# Nanobody designs against a Thalassomonas helix-turn-helix transcriptional regulator

Target, a helix-turn-helix transcriptional regulator from Thalassomonas (possibly a single domain of it): MDGRMLLNSKNLKKLRKIKGLSQEKLAQECKDHRIQLSIASIKRAETGKQVLYRTAAALASYYQVSIDEICSQPG

Starting nanobody, numbered sequentially along the chain: QVQLVESGGGSAQPGGSLRLSCAVSGSIDLIISMGWFRQAPGKQRELVARIRVLIDRENYADSVKGRFTISRDNGWNTVYLQSNSLKPEDSAVYYCNVKMLGGSPLETFDYWGQGTQVTVSS

Computed backbone of the complex, before any changes:
């Protein structure tokens, strides 16, 4: 539940920019769609800091990709 | 928008080979998955193989592992399926598929080709 992981910040930024979103707009979109993902968590994920597994799951859900596509291990 | 054009289908003998190609044109930057599905008469459409673009990793259905190989060109404009050791059970319409991120929130789209028939004689 409370484990942490590193995500692939390059892939995350690419996905967000493809959708045409700022980090602020991404956080608002998650709020509007009841995905628990704060702007602070987005900033941590996109600057190479560890995030909760819950944050990784939220990003994967939002972008409709698997967690392994955004985790740092494959990249 | 993307357009998908399949080629390479046809007839083969058991043990033979066919190479399917899918040419992808349009806005390819948004593609996150490319691959092949197939549907035989009376059966559900099933995944054959795909490439997950962000990590350049292939996935195969168990029924084709070791016999089929998915690949792509460097620009992600063409995806290929090399289909070796063909069996009558491989007879189906093969569909090229791409999955794309949409512009709107939480949005993804699947695009499908028209399908190409593969027939392996018994």
């Amino acid at each position: 539940m409370d484990g942490r992981m590193l995500l692939n910040s390059k892939n995350l930024k690419k996905l967000r920019k493809i959708k045409g979103l700022s980090q602020e707009k991404l956080a608002q979109e998650c709020k509007d769609h009841r995905i628990q993902l704060s702007i602070a968590s987005i900033k941590r994920a996109e600057t190479g800091k560890q995030v909760l597994y819950r944050t990784a799951a939220a990003l994967a859900s939002y972008y409709q990709v698997s967690i392994d596509e955004i985790c740092s291990q494959p990249g | 928008q993307v357009q998908l054009v399949e080629s390479g289908g046809g007839s083969a003998q058991p043990g033979g080979s066919l190479r399917l190609s899918c040419a992808v044109s349009g806005s390819i930057d948004l593609i996150i998955s490319m691959g092949w599905f197939r549907q035989a008469p009376g059966k559900q459409r099933e995944l054959v193989a795909r490439i997950r673009v962000l990590i350049d990793r292939e996935n195969y259905a168990d029924s084709v592992k070791g016999r089929f190989t998915i690949s792509r060109d460097n620009g992600w404009n063409t995806v290929y399926l090399q289909s070796n050791s063909l069996k009558p059970e491989d007879s189906a319409v093969y569909y090229c598929n791409v999955k794309m991120l949409g512009g709107s929130p939480l949005e993804t789209f699947d695009y499908w080709g028209q399908g190409t028939q593969v027939t392996v004689s018994s």

All structures and binding effects described here were computed, not measured.

## 1. L54→Y

The first design, with L54→Y in the binder's CDR2, ranked worse than the starting nanobody. L54 had packed against target N11 and the helical residue L15. The tyrosine variant could not be placed on the target with confidence, so poor accommodation of the ring is only an inference. The starting design remained the running best.

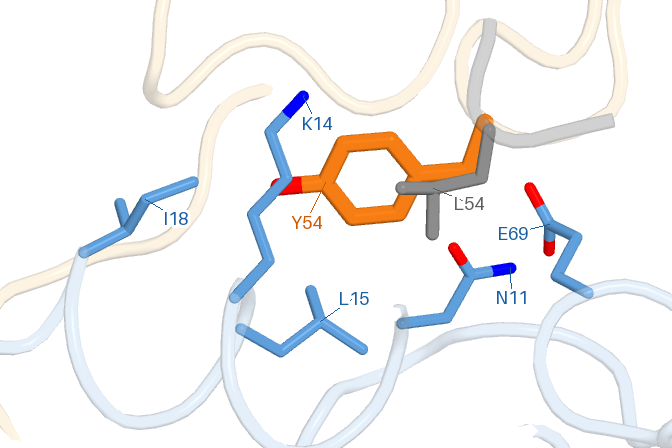
L54→Y near target N11, K14, L15, I18 and E69, with the old side chain in gray, the new one in orange and target residues in blue. Throughout, dashed lines are the polar contacts of just the one model drawn; the text follows the consensus of the predictions, so the two can differ.

## 2. L54→G

L54→G was predicted to be damaging and was dropped. Glycine leaves no side chain to rest against target N11 and L15, and it makes the loop more flexible. Either effect could have mattered, but no reliable binding mode emerged to distinguish them.

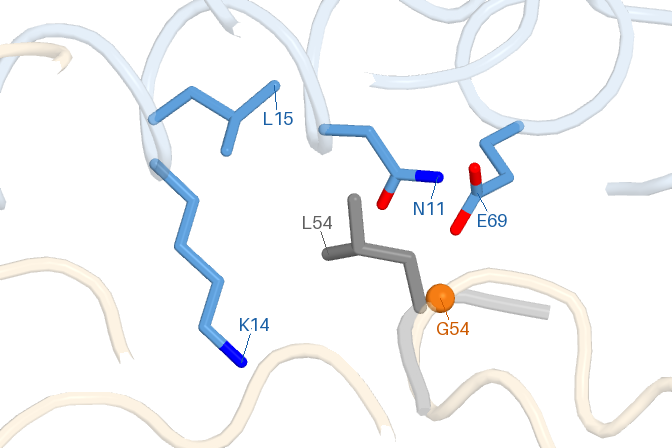
L54→G laid onto the earlier design's pose, near target N11, K14, L15 and E69.

## 3. L54→N + G103→Q

Combining L54→N with G103→Q in CDR3 was expected to give a weaker binder. Asparagine is close to leucine in size but polar, plausibly a poorer partner for target L15. G103 had only grazed target K19. The new complex was too uncertain to interpret, neither substitution could be blamed individually, and both were discarded.

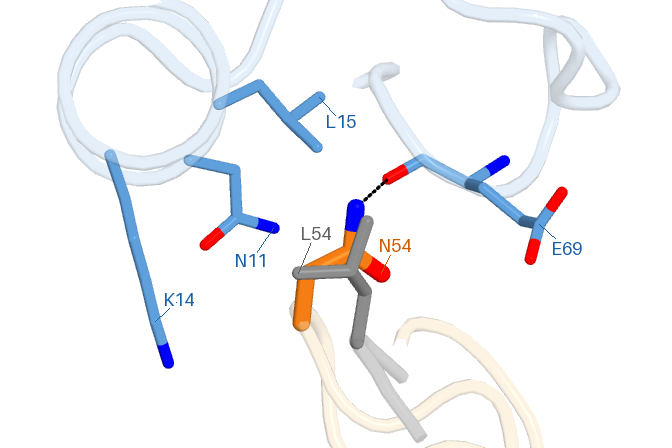
L54→N near target N11, K14, L15 and E69.

## 4. R52→T

With R52→T in CDR2, the design ranked worse than the running best. The arginine had formed a salt bridge with target D68 and packed against E69. Threonine is short, uncharged and branched near the backbone, but without a dependable model of the complex it was unclear which difference mattered. R52 stayed.

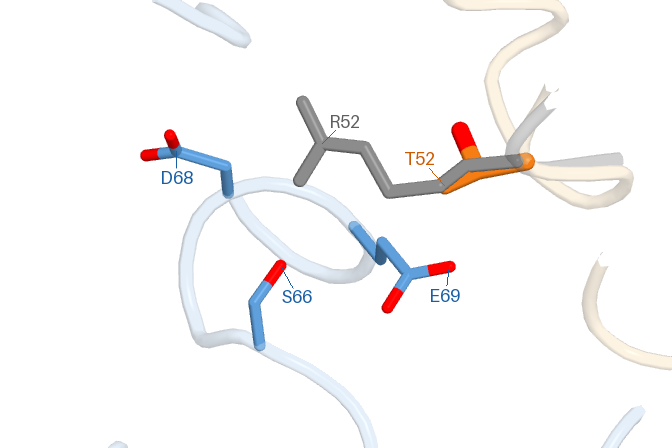
R52→T near target S66, D68 and E69.

## 5. L101→F

The CDR3 substitution L101→F was expected to hurt binding and was not kept. Leucine had made a hydrophobic contact with target I18. Phenylalanine is also hydrophobic, so its larger, flat ring may have been the difficulty, although the variant's position on the target remained uncertain.

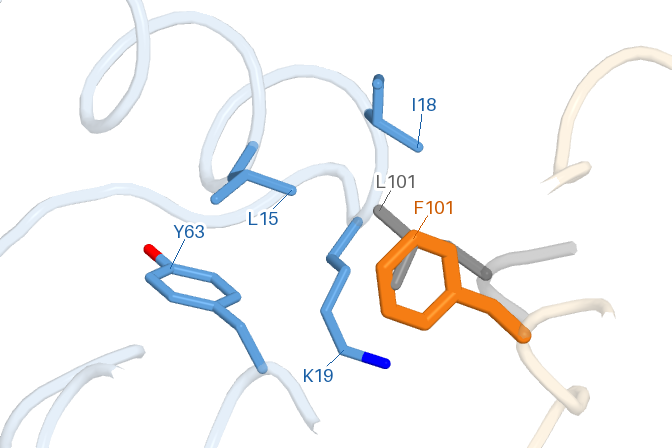
L101→F near target L15, I18, K19 and Y63.

## 6. G103→R

G103→R ranked better and became the running best. Glycine had brushed target K19, and arginine made similarly faint contact with both I18 and K19. Its long aliphatic stem may have covered a little more of that helix, but such marginal contacts do not really explain the gain.

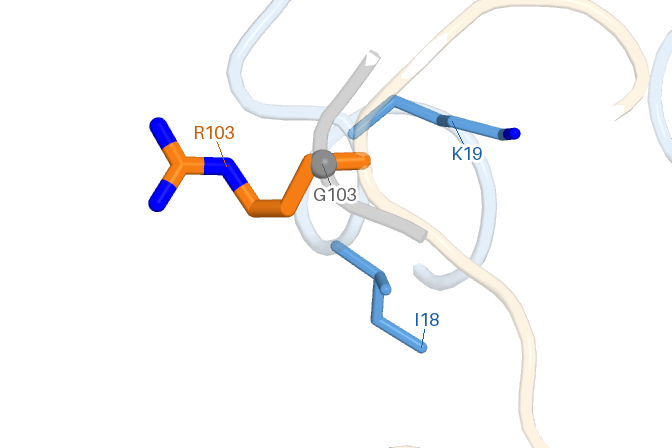
G103→R near target I18 and K19.

## 7. I32→L + S104→G

Adding I32→L in CDR1 and S104→G in CDR3 was expected to enhance affinity greatly. I32 had only skimmed target Q64, V65 and E69, whereas leucine packed against V65. G104 kept the hydrogen bond that serine had made to target K19, since that bond used the binder's backbone. Binder L106 also gained contact with target H33.

Leucine branches farther from the backbone than isoleucine, which may have suited V65, while glycine may have let CDR3 settle more easily. Their contributions were not separated, and both were carried forward in the new running best.

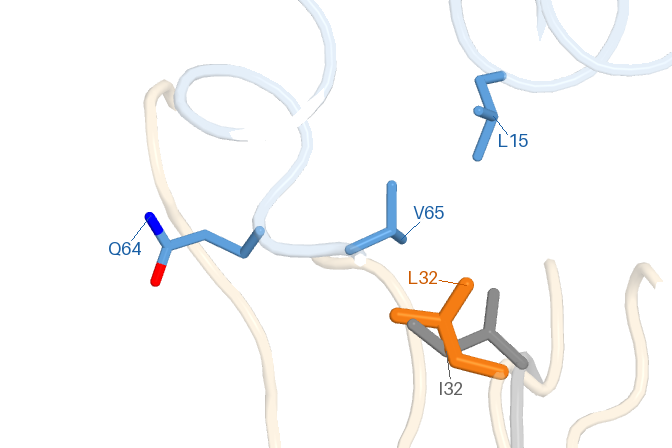
I32→L near target L15, Q64 and V65.

## 8. I55→F + R57→N

The CDR2 pair I55→F + R57→N ranked far worse and was set aside. I55 had packed against target E69 and P74, while phenylalanine lay against D68, E69 and I70. R57 had lightly touched target P74 and G75, and asparagine made no lasting contact.

Elsewhere, binder L32 lost its packing on target V65, and binder R52 lost a hydrogen bond to target S66. The bulky ring may have displaced its neighbors, though the change at 57 could also have contributed.

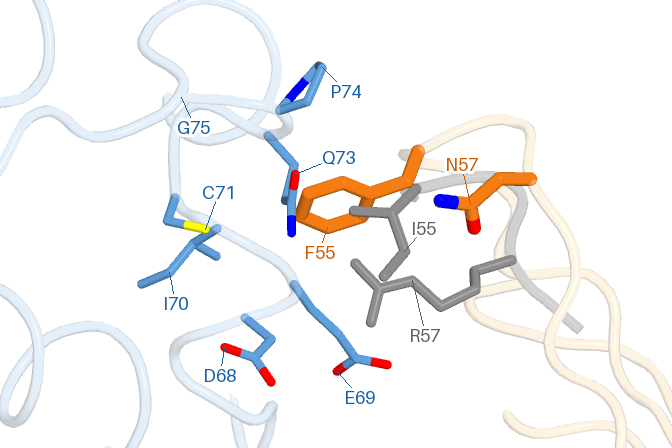
I55→F + R57→N near target D68, E69, I70, C71, Q73, P74 and G75.

## 9. L54→Y + P105→W

A much weaker binder was predicted for L54→Y + P105→W, leaving the running best unchanged. Tyrosine retained L54's backbone hydrogen bond to target N11 and its packing on N11 and L15, but exchanged contact with E69 for K14. In CDR3, tryptophan kept proline's contacts with target H33 and Y62 and extended to E29 and I35, while binder L106 lost H33.

Touching more of the target did not bring a better ranking. L54→Y had already fared poorly alone in design 1, so the loss could not be assigned to tryptophan.

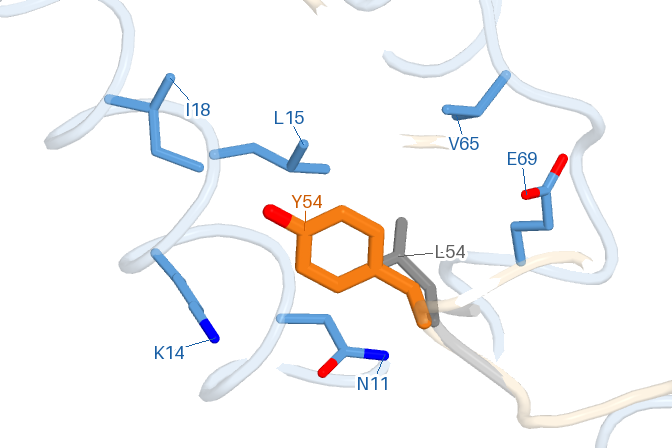
L54→Y near target N11, K14, L15, I18, V65 and E69.

## 10. L30→V

Shortening a CDR1 side chain with L30→V was expected to reduce affinity. Leucine had packed against target K14 and I18, and valine reached only I18. Other contacts also disappeared: binder L54 no longer packed on target N11, nor L101 on target L15, nor P105 on target Y62. These scattered losses suggested a shift in how the binder sat, beyond any local loss of reach. Valine was not adopted.

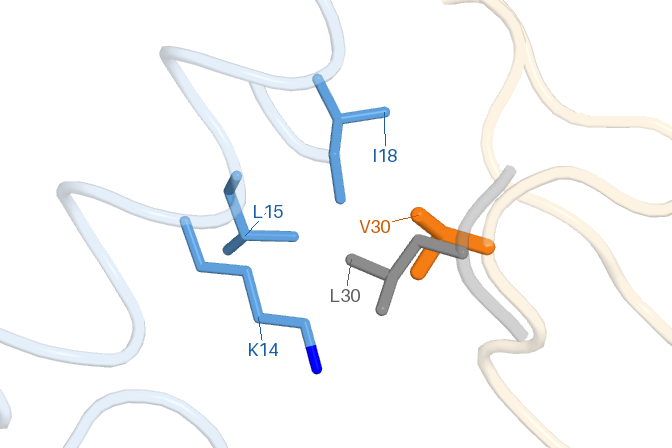
L30→V near target K14, L15 and I18.

## 11. L30→S + P105→L

L30→S + P105→L was predicted to be advantageous, and both substitutions entered the running best. Serine, like valine, kept target I18 and gave up K14, so the K14 contact appeared dispensable. Leucine at 105 preserved the packing on target H33 and Y62 and added E29. Binder L101 gained target Y63 and binder R103 now packed against target K19, although binder L106 lost H33.

Replacing proline's constrained ring with a more mobile hydrophobic side chain may have helped CDR3 fit along the target's helices. Neither substitution was tested alone, so the credit belonged to the pair.

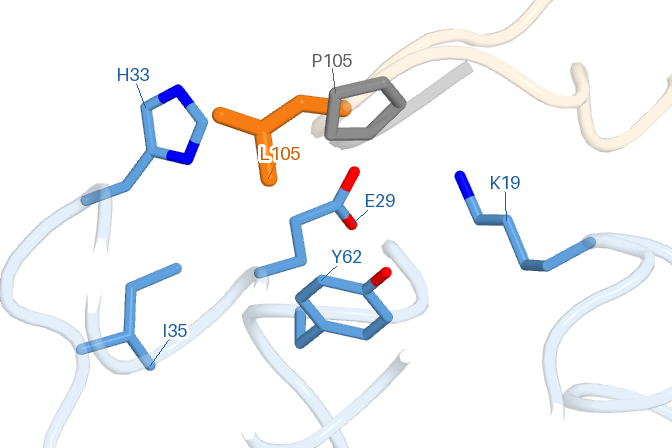
P105→L near target K19, E29, H33, I35 and Y62.

## 12. R52→P + M100→T

R52→P + M100→T ranked about level with the running best and was not carried forward. Proline kept the packing on target E69 but lost arginine's hydrogen bond to S66 and salt bridge with D68. Neither methionine nor threonine at CDR3 position 100 contacted the target consistently. The salt bridge thus seemed unnecessary in this background, which cautioned against attributing the result of design 4 simply to lost charge.

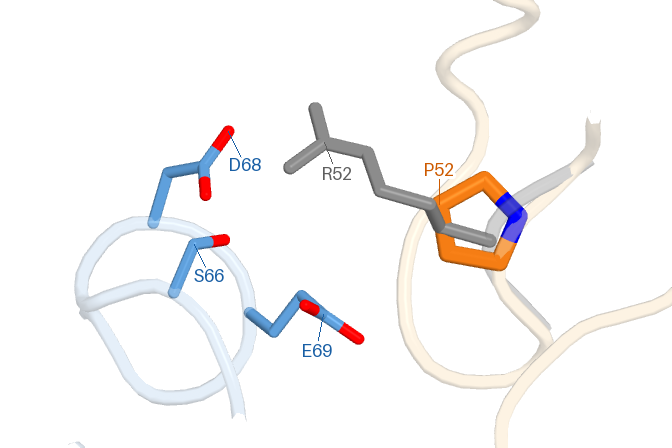
R52→P near target S66, D68 and E69.

## 13. R52→H + R57→K

Together, R52→H + R57→K were predicted to be tolerated, with no gain, so both arginines stayed. Histidine gave up the bonds to target S66 and D68 but packed against E69 and hydrogen-bonded to it. At binder position 57, a glancing contact with target Q73 became an equally light one with G75. Contact with E69 was the feature that arginine, proline and histidine shared at 52.

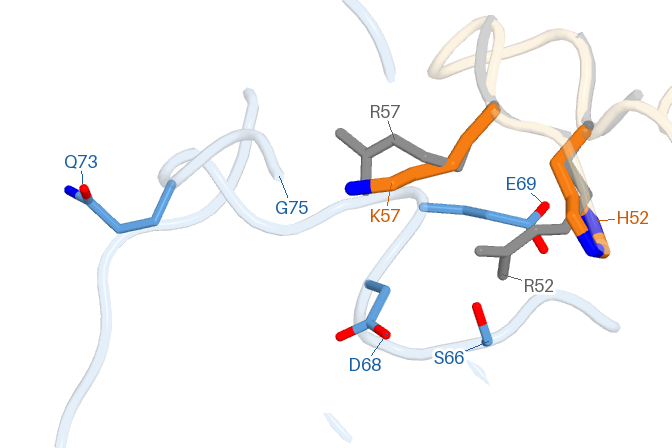
R52→H + R57→K near target S66, D68, E69, Q73 and G75.

## 14. S30→K + L54→I

The design carrying S30→K + L54→I was expected to be a far weaker binder and was discarded. Lysine packed against target I18 as serine had, and isoleucine met target N11 and L15 as leucine had, so the contacts did not account for the drop. Repulsion between the new lysine and target K14 or K19 was one possibility, and an awkward fit of isoleucine's branch was another.

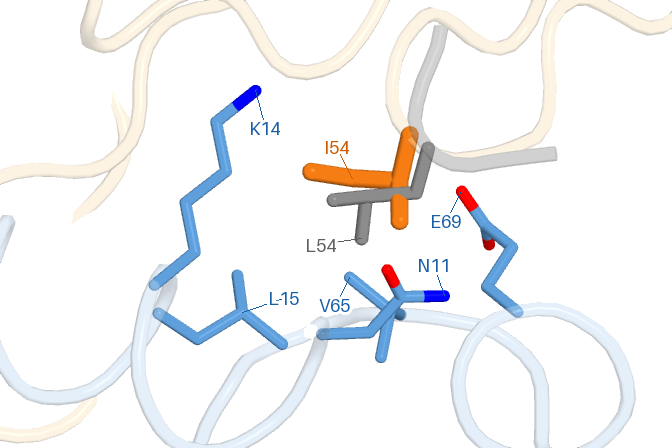
L54→I near target N11, K14, L15, V65 and E69.

## 15. I55→N

I55→N left the ranking essentially unchanged and was not retained. Isoleucine had packed against target D68 and E69. Asparagine kept E69 and hydrogen-bonded to the backbone of D68, while binder R57 gained packing on D68. The polar contact may have offset the lost hydrophobic surface, a reasonable exchange beside acidic residues.

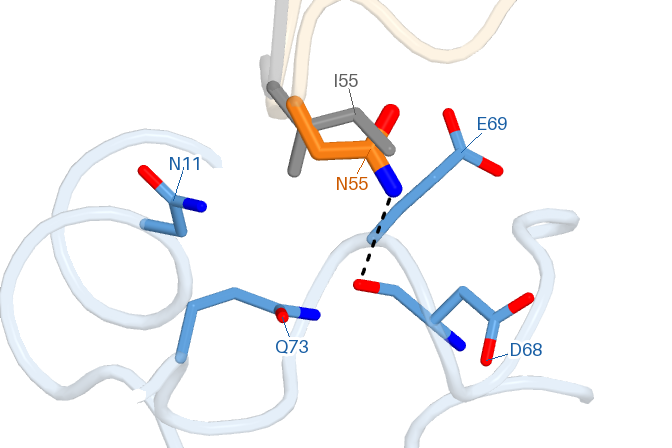
I55→N near target N11, D68, E69 and Q73.

## 16. E107→Q

Removing a CDR3 charge with E107→Q was expected neither to help nor to hurt, and the running best stood. Glutamate and glutamine both only grazed target K19, suggesting that attraction to that lysine had contributed little.

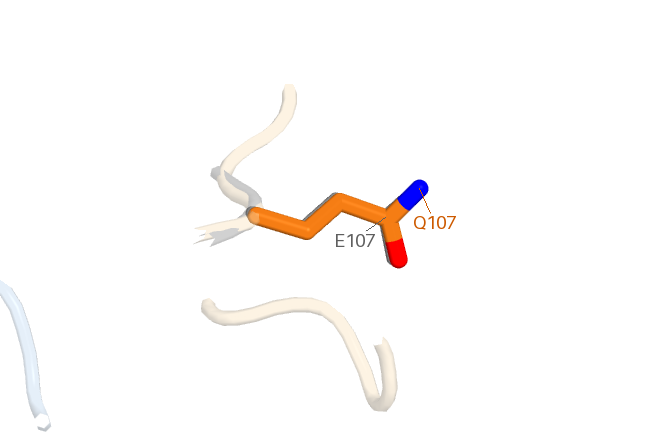
E107→Q, with no target residue close enough to be drawn.

## The best design and what the target favors

Design 11 was the best overall, ranking far better than the start with a confidently modelled interface. It carried L30→S + I32→L + G103→R + S104→G + P105→L.

Final nanobody: QVQLVESGGGSAQPGGSLRLSCAVSGSIDSILSMGWFRQAPGKQRELVARIRVLIDRENYADSVKGRFTISRDNGWNTVYLQSNSLKPEDSAVYYCNVKMLGRGLLETFDYWGQGTQVTVSS

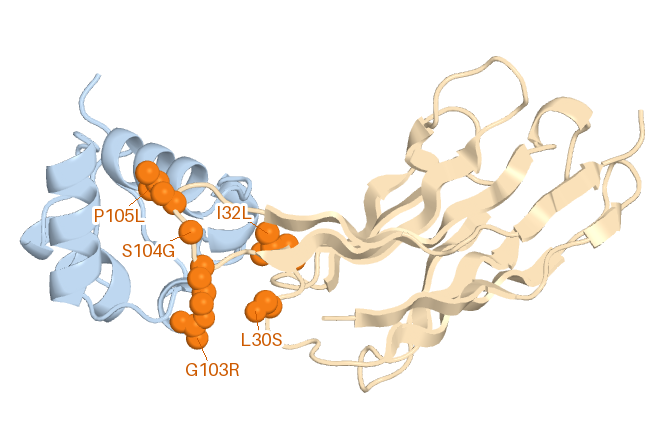
The whole final complex, with the target in pale blue, the binder in pale orange and side chains that differ from the start as orange spheres.

The predictions favored leucine-sized hydrophobic side chains at the core of the interface. Binder L54 lay on target N11 and L15, and every design replacing it ranked worse. Binder L101 covered target L15, I18, K19 and Y63. Binder L32 met target V65, and L105 met target E29, H33 and Y62, though each arrived with a second substitution. Binder L106 and T108, never varied, extended the interface over target Y62 and Q64.

Around target I18 and K19, the favored arrangement was a small serine at binder position 30, arginine at 103, and glycines at 102 and 104 whose backbones hydrogen-bonded to K19. The acidic patch at target D68 and E69 appeared more permissive, accepting arginine, histidine or proline at binder position 52 and isoleucine or asparagine at 55. Charge at binder position 107 mattered little.

The predictions argued against tyrosine or glycine at binder position 54, phenylalanine at 101, threonine at 52 and valine at 30. Phenylalanine at 55, tryptophan at 105, lysine at 30 and asparagine or isoleucine at 54 were also suspect, but were seen only in pairs. Overall, the predictions favored a close aliphatic fit over added aromatic bulk.